Substitutions in a minibinder against a bacterial DUF2442 domain-containing protein

The target is a bacterial DUF2442 domain-containing protein.

Target sequence: MWVEGRTIFVELADERIIGFPANRFKLLKAATDQALRKVLLRLDGTALRWEELDEDLTVQGILEGRFQLPPV

Starting minibinder: SLLRKKRVVKEMVRKLKEILAIVEKYSDKEEIVSKATKKGMEAEELAADNGNPAGASIAFKVLYAVEDFKNGEISKKEALKIIRAHYEKAKAQ

Computed backbone of the complex, before any changes:
């Protein structure tokens, strides 16, 4: 996975790529671009973790549309 | 409602206590990891589905401890210490 601007990209096990905006999550929206880029995969690629922000998301939750904030 | 929020917290605490029991009861690493991870994912889903971000965060920390144990980065004893600490945090919720 990687970050371009304020969009987080995740490559799935079946090689699909999904992207979602940081602004849909409070702690990610508030983060600097630098902090946002420091994302890690945990739990065999099923979780995204930002250590500095103490934010955790699941890939499944993103796919199901579990966002904290509405779209713009 | 407040009653639903209290029920969710109680169920979260029960799930974490079950994870502690799994890690204490079993000696086989793969069995511990499999059972504890499954229960931890159930706890995360329960918290996420019921708007409990503090509970979801606790469940992630427990899941990370199990993963670190799986990968040999921490011992079983160290994993228990972390999981117990988060269990106590959940009880204080």

All structures and binding changes here are a computational model's predictions, and none was measured.

Round 1 changed the binder's aspartate 68 to glutamate. Asp68, on the third helix, formed a salt bridge with the target's Arg42. Predicted affinity stayed about level, so the starting design remained the running best. Glu68 made the same bridge, although a backbone hydrogen bond between the binder's Tyr64 and that arginine disappeared. The position seemed to have room for a longer acid but no particular use for it.

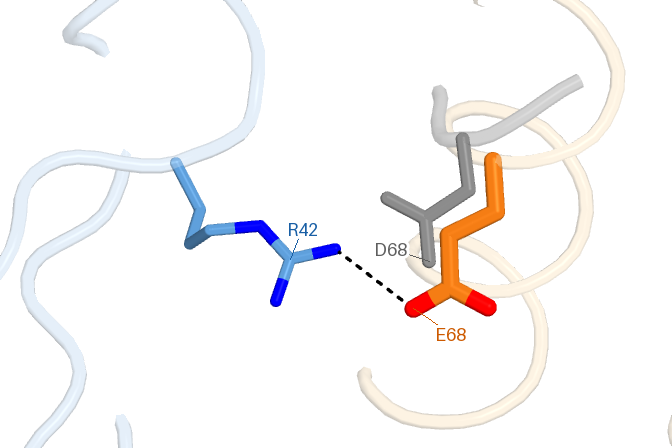
Aspartate 68 to glutamate beside the target's Arg42, with the old side chain in gray, the new one in orange and the target in blue. Here and below, any dashes link polar atoms that lie close in one sampled model; some don't hold up in repeat predictions, and the text doesn't count them.

Round 2 changed leucine 63 to methionine, also on the binder's third helix, where the leucine rested against the target's Leu43. This was predicted to improve binding, and it became the running best. Met63 kept that contact, while the binder's Met41 switched from the target's Leu43 to its Thr58. A flexible, unbranched side chain may have fitted around Leu43 more comfortably and let its neighbours settle.

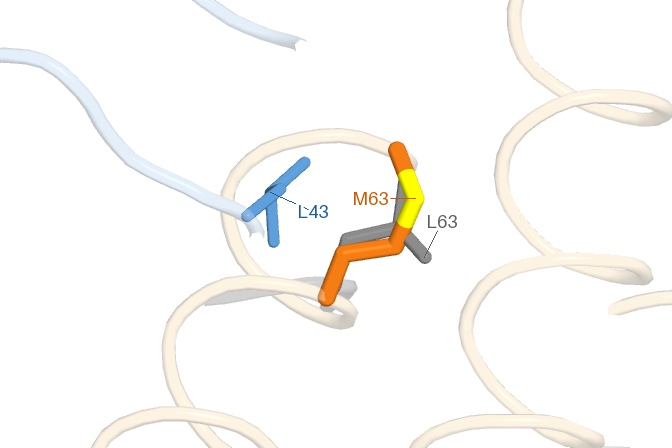
Leucine 63 to methionine, shown with the target's Leu43.

Round 3 paired glutamate 44 to aspartate with glutamate 67 to arginine. The binder's Glu44, on the second helix, only grazed the target's Thr58 and Arg66. Its Glu67 lay against the target's Arg42 and Leu43, formed a salt bridge with Arg42, and hydrogen bonded to the backbone of Leu43 and Asp44. The modelled interface deteriorated sharply, and the pair was dropped. The new aspartate bridged to the target's Arg66 and the new arginine to the target's Asp44, but the old contacts at position 67 were gone. Reversing the charge beside Arg42 was the likelier cause, though neither substitution was tried alone.

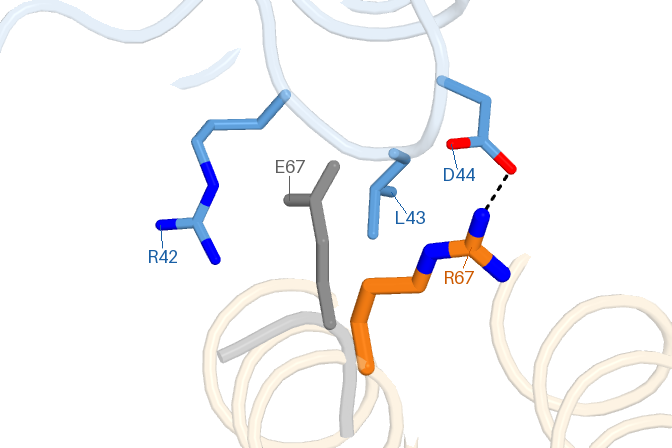
Glutamate 67 to arginine, with the target's Arg42, Leu43 and Asp44.

Round 4 combined leucine 46 to phenylalanine with alanine 48 to glutamine, at second-helix positions that had no lasting contact with the target. The variant ranked about the same and was not kept. Neither new side chain engaged the target, which probably explains why the added bulk mattered so little.

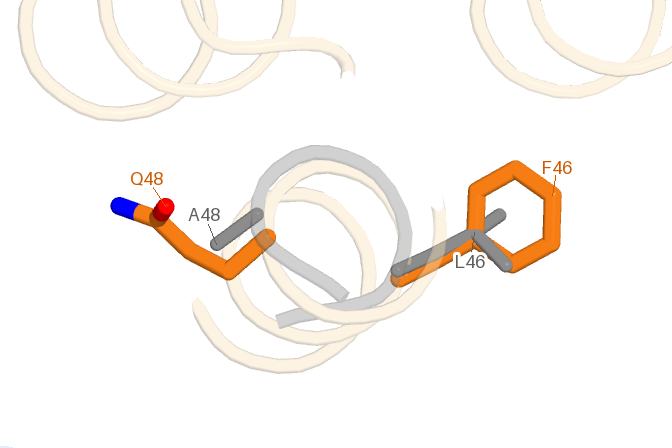
Leucine 46 to phenylalanine and alanine 48 to glutamine, with no target residue near enough to draw.

Round 5 changed phenylalanine 60 to asparagine and glutamate 67 to isoleucine. The Phe60 ring, on the third helix, covered the target's Asp56, Leu57 and Thr58, while Glu67 held the target's Arg42 and nearby backbone. Predicted affinity fell steeply, and the running best stood. The model could not place this variant reliably, so there were no new contacts to read. Asparagine offers little of a ring's nonpolar surface, and an isoleucine side chain can form neither salt bridges nor hydrogen bonds. Either loss could have been responsible.

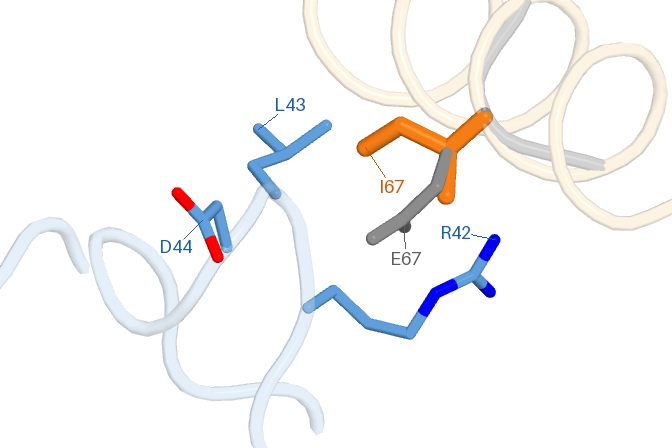
Glutamate 67 to isoleucine, laid onto the earlier design's pose beside the target's Arg42, Leu43 and Asp44.

Round 6 made two third-helix substitutions, lysine 61 to glutamate and aspartate 68 to isoleucine. Lys61 bridged to the target's Asp54 while sitting near its similarly charged Arg49, and Asp68 bridged to the target's Arg42. The variant ranked far lower and was discarded. Its docking was uncertain, but both bridges had become chemically impossible, and an acid at position 61 might also have repelled Asp54. The share due to each substitution could not be separated.

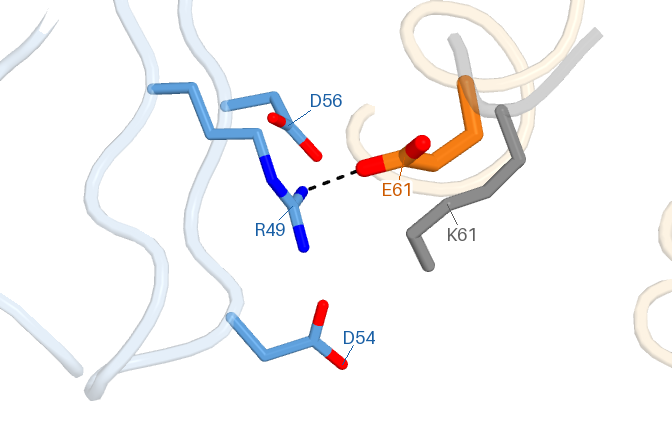
Lysine 61 to glutamate, with the target's Arg49, Asp54 and Asp56.

Round 7 changed glutamate 45 to arginine and alanine 48 to leucine on the second helix. Glu45 sat near another acid, the target's Glu64, and Ala48 made no regular contact. Predicted affinity rose, and both substitutions entered the running best. Arg45 formed a salt bridge with the target's Glu64 and lay against its Arg66 despite their shared charge. The binder's Asp49 also gained a bridge to Arg66, while Leu48 did not engage the target. Turning a repulsion into an attraction was a plausible explanation, but a contribution from the leucine could not be excluded.

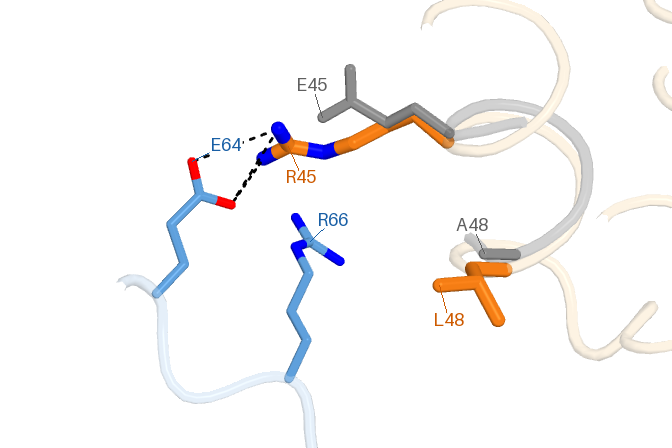
Glutamate 45 to arginine and alanine 48 to leucine, with the target's Glu64 and Arg66.

Round 8 changed methionine 41 to phenylalanine, at a second-helix position that leaned on the target's Thr58. The substitution was predicted to impair binding, so methionine stayed. Phe41 reached the target's Leu43 and Thr46 as well as Thr58, but the binder's Phe60 lost touch with the target's Leu57. The rigid ring may have bought its wider reach by disturbing the fit next door.

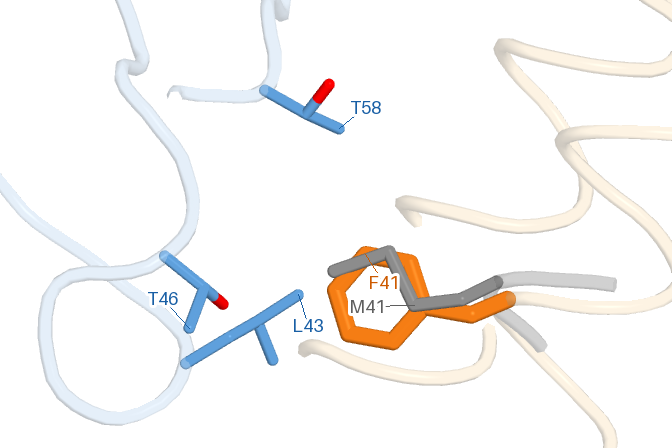
Methionine 41 to phenylalanine among the target's Leu43, Thr46 and Thr58.

Round 9 combined lysine 61 to methionine with tyrosine 64 to aspartate. Lys61 supplied the bridge to the target's Asp54. Tyr64, in the middle of the third helix's binding face, nestled among the target's Arg42, Leu43, Arg49 and Asp56, with a hydrogen bond to Asp56 and a backbone hydrogen bond involving Arg42. The modelled interface deteriorated badly, and neither substitution was retained. No dependable binding geometry emerged. A short acid presumably could not fill the ring's space, and methionine could not pair with Asp54, so both were suspects.

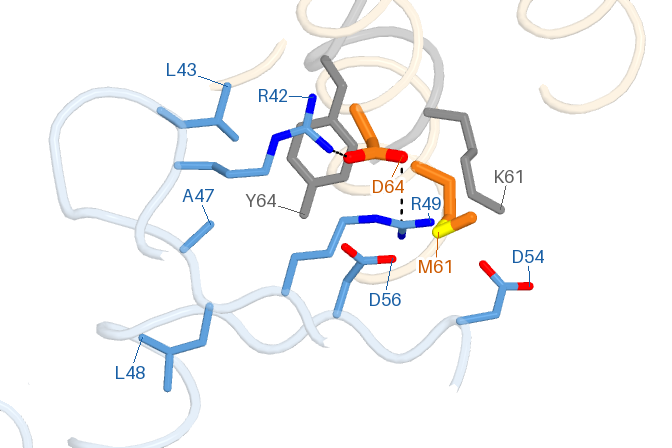
Lysine 61 to methionine and tyrosine 64 to aspartate, with target residues including Arg42, Leu43, Arg49, Asp54 and Asp56.

Round 10 changed valine 9 to isoleucine on the first helix, where the valine had no sustained contact with the target. Predicted binding was essentially unchanged, as was the running best. Ile9 also stayed clear of the target, and such a conservative swap probably had little way to influence the interface.

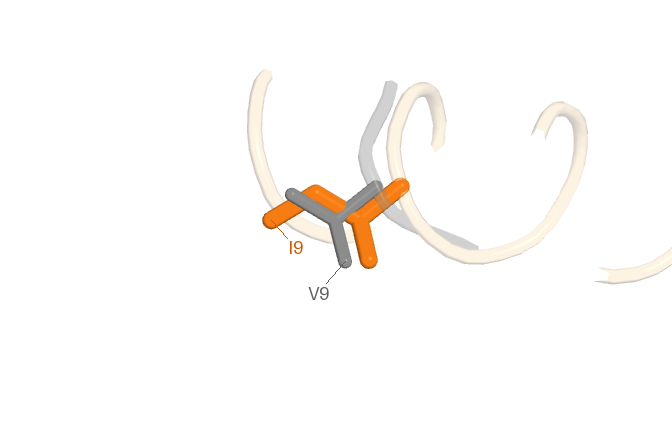
Valine 9 to isoleucine, with no target residue within drawing range.

Round 11 changed glycine 55 to leucine, at a third-helix position that did not engage the target. The variant ranked level with the running best and was set aside. Leu55 found no partner on the target either. The binder's Leu48 came to rest against the target's Arg66, apparently without net benefit.

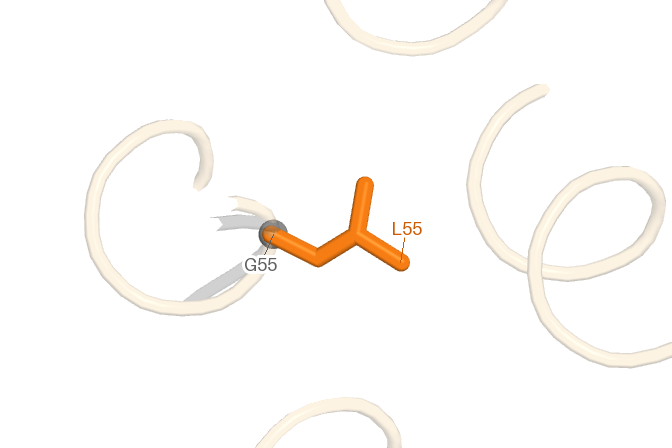
Glycine 55 to leucine, with no target residue close enough to show.

Round 12 paired threonine 37 to valine with aspartate 68 to asparagine. Thr37, on the second helix, just brushed the target's Leu43, and Asp68 bridged to the target's Arg42. Predicted affinity hardly moved, and the pair was not adopted. Val37 remained marginal, while Asn68 replaced the bridge with a hydrogen bond to Arg42. As in round 1, the binder's Tyr64 lost its backbone hydrogen bond at no evident cost. This suggested that a neutral polar partner for Arg42 could suffice at position 68.

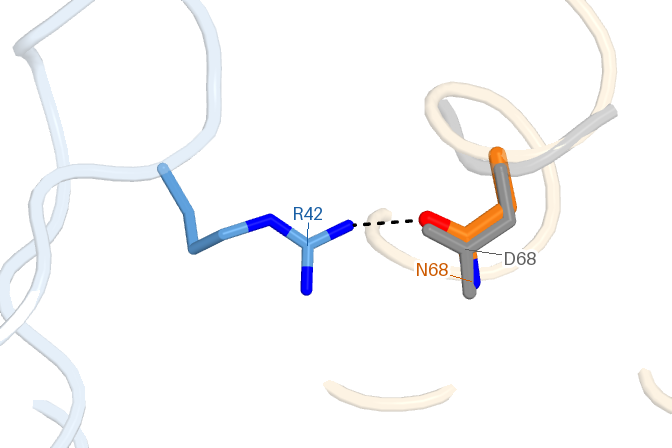
Aspartate 68 to asparagine beside the target's Arg42.

Round 13 changed tyrosine 64 to aspartate and glutamate 67 to tryptophan. Both original residues contacted the target's Arg42 and Leu43, with the tyrosine extending to its Arg49 and Asp56. The pair was predicted to impair binding severely and was dropped. The model settled on no trustworthy complex. Losing a ring at one position and swapping an acid for a bulky ring at the next probably dismantled the fit around Arg42, though the damage could not be apportioned.

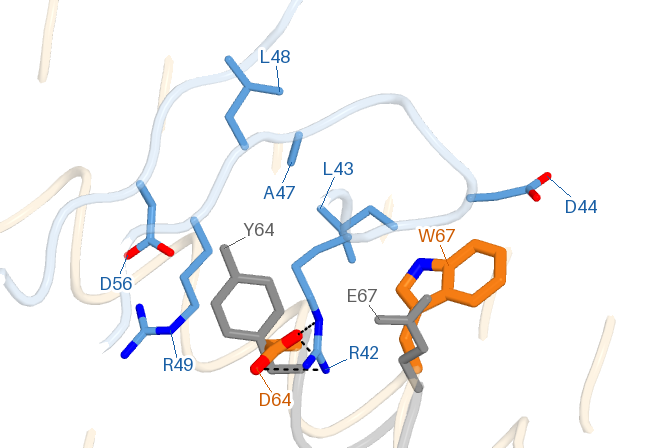
Tyrosine 64 to aspartate and glutamate 67 to tryptophan, with target residues including Arg42, Leu43, Asp44, Arg49 and Asp56.

Round 14 changed methionine 63 to valine, where the methionine lay against the target's Leu43. The variant ranked far lower, leaving Met63 in place. Val63 still touched Leu43, and the binder's Lys70 gained a bridge to the target's Asp44, while the binder's Met41 came away from the target's Thr58. These shifts hardly accounted for so large a drop. Valine, being short and branched near the backbone, may have filled the space poorly, and it is also a weaker helix former.

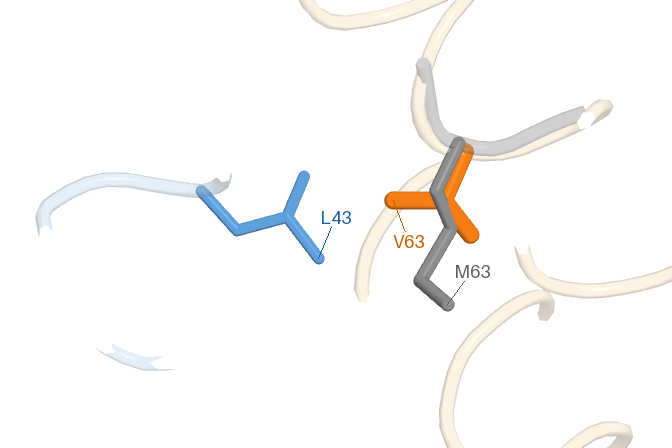
Methionine 63 to valine, shown with the target's Leu43.

Round 15 changed methionine 41 to isoleucine, at the position resting on the target's Thr58. Predicted affinity fell, and the substitution was not carried forward. Ile41 only skimmed Thr58. Taken with the phenylalanine in round 8, this suggested that the site favored methionine's reach and flexibility over hydrophobic bulk as such.

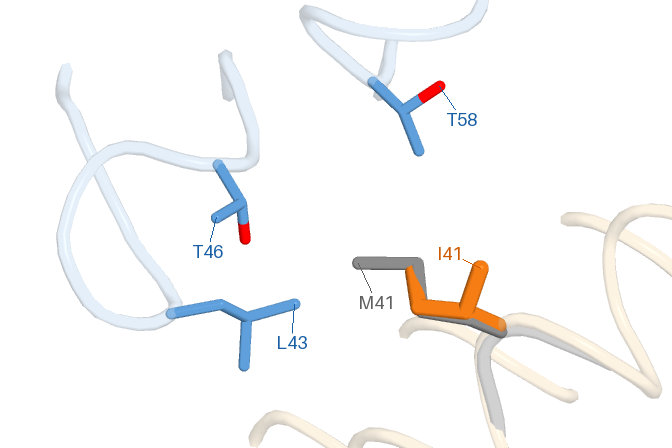
Methionine 41 to isoleucine, with the target's Leu43, Thr46 and Thr58.

Round 16 changed tyrosine 64 to glutamate. The tyrosine sat among the target's Arg42, Leu43, Arg49 and Asp56, and hydrogen bonded to that aspartate. The modelled interface deteriorated drastically, so Tyr64 stayed. The variant's position on the target was left uncertain, but this time a single substitution was responsible. An acid might look well matched to nearby arginines, yet it lacks the ring's broad surface and could repel Asp56. The same reasoning fitted both earlier variants with aspartate here.

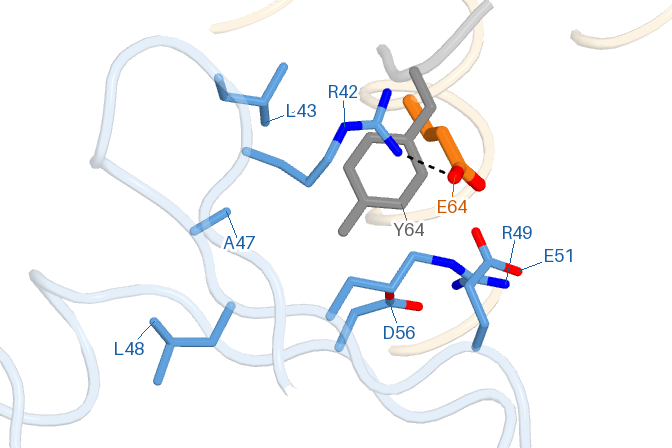
Tyrosine 64 to glutamate, with target residues including Arg42, Leu43, Arg49 and Asp56.

Round 17 combined lysine 61 to alanine with aspartate 68 to methionine. The original residues bridged to the target's Asp54 and Arg42, respectively. Predicted affinity dropped a long way, and the running best was unchanged. Again the model gave no reliable arrangement. As in round 6, both polar anchors had been removed together, suggesting that at least one mattered even when no repelling charge was introduced.

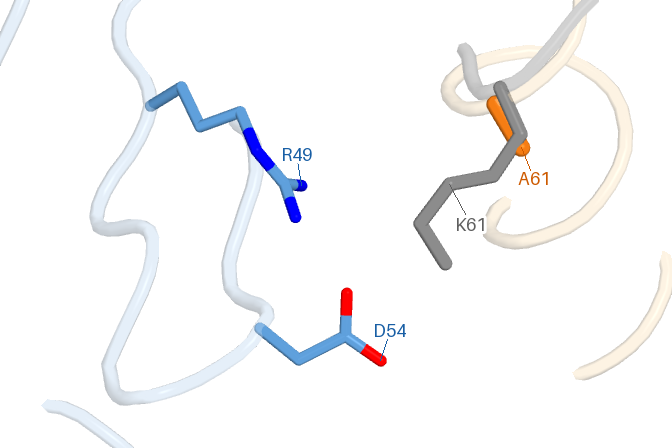
Lysine 61 to alanine, laid onto the earlier design's pose near the target's Arg49 and Asp54.

Round 18 changed proline 53 to lysine and alanine 56 to glutamine, near the start of the third helix, where neither residue had a persistent target contact. The variant ranked higher and became the running best. Lys53 only grazed the target's Gln68, and Gln56 made no regular contact. The binder's Leu48 took over from its Arg45 in lying against the target's Arg66, but that leucine contact had also appeared in round 11 without a gain. The contacts therefore did not explain the result, and neither substitution could be credited alone.

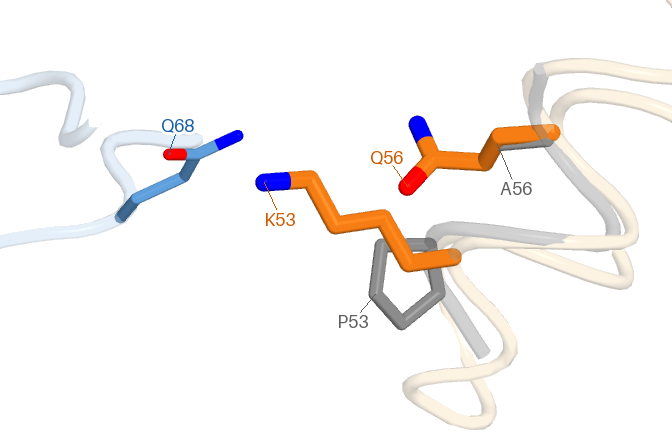
Proline 53 to lysine and alanine 56 to glutamine, with the target's Gln68.

Round 19 changed methionine 63 to tyrosine, again at the contact with the target's Leu43. This was predicted to impair binding heavily, and methionine was retained. Tyr63 still met Leu43, but the binder's Met41 left the target's Thr58. The binder's Glu67 no longer lay against the target's Arg42 and sat near the target's Asp44, another acid, while the binder's Tyr64 lost its backbone hydrogen bond. The ring probably crowded its neighbours. Leucine, methionine, valine and tyrosine had all touched Leu43, so the shape of the side chain seemed to be what distinguished them.

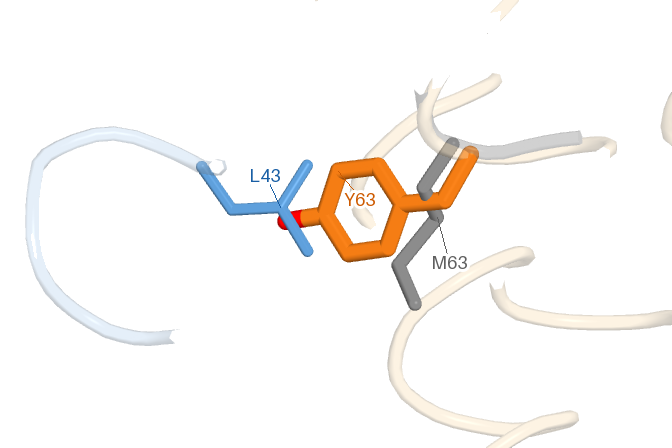
Methionine 63 to tyrosine, shown with the target's Leu43.

The best design overall came from round 18. It carried leucine 63 to methionine, glutamate 45 to arginine, alanine 48 to leucine, proline 53 to lysine and alanine 56 to glutamine. It ranked far higher than the start, with a confidently predicted interface.

Final minibinder: SLLRKKRVVKEMVRKLKEILAIVEKYSDKEEIVSKATKKGMEAERLALDNGNKAGQSIAFKVMYAVEDFKNGEISKKEALKIIRAHYEKAKAQ

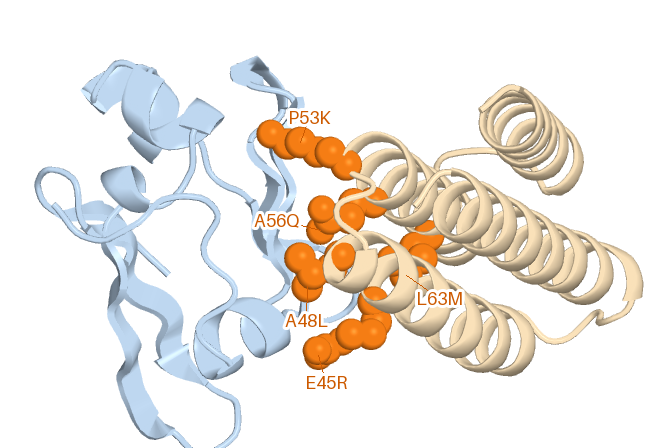
The final complex, with the target in pale blue, the binder in pale orange and the side chains that differ from the start as orange spheres.

For this target, the predictions favor a core on the binder's third helix. Tyr64 has the most direct support, setting its ring among the target's Arg42, Leu43, Arg49 and Asp56. Beside it, the favored choices are Phe60 over the target's Asp56 to Thr58, Lys61 against the target's Asp54, and Glu67 at the target's Arg42 and Leu43 backbone, although these three were only ever changed in pairs with other substitutions. Binder position 68 appears to accept aspartate, glutamate or asparagine as a partner for Arg42.

The predictions also favor flexible methionines at binder positions 63 and 41, against the target's Leu43 and Thr58, respectively. Along the second helix, the preferred design matches the binder's Arg45 to the target's Glu64 and puts the binder's Leu48 and Asp49 against the target's Arg66. Its Lys53 and Gln56 help as a pair for reasons that remain unclear. The predictions argue against an acid at binder position 64, rings or short branched side chains at 41 and 63, removing the polar groups at 61 and 68 together, and probably giving up the acid at 67.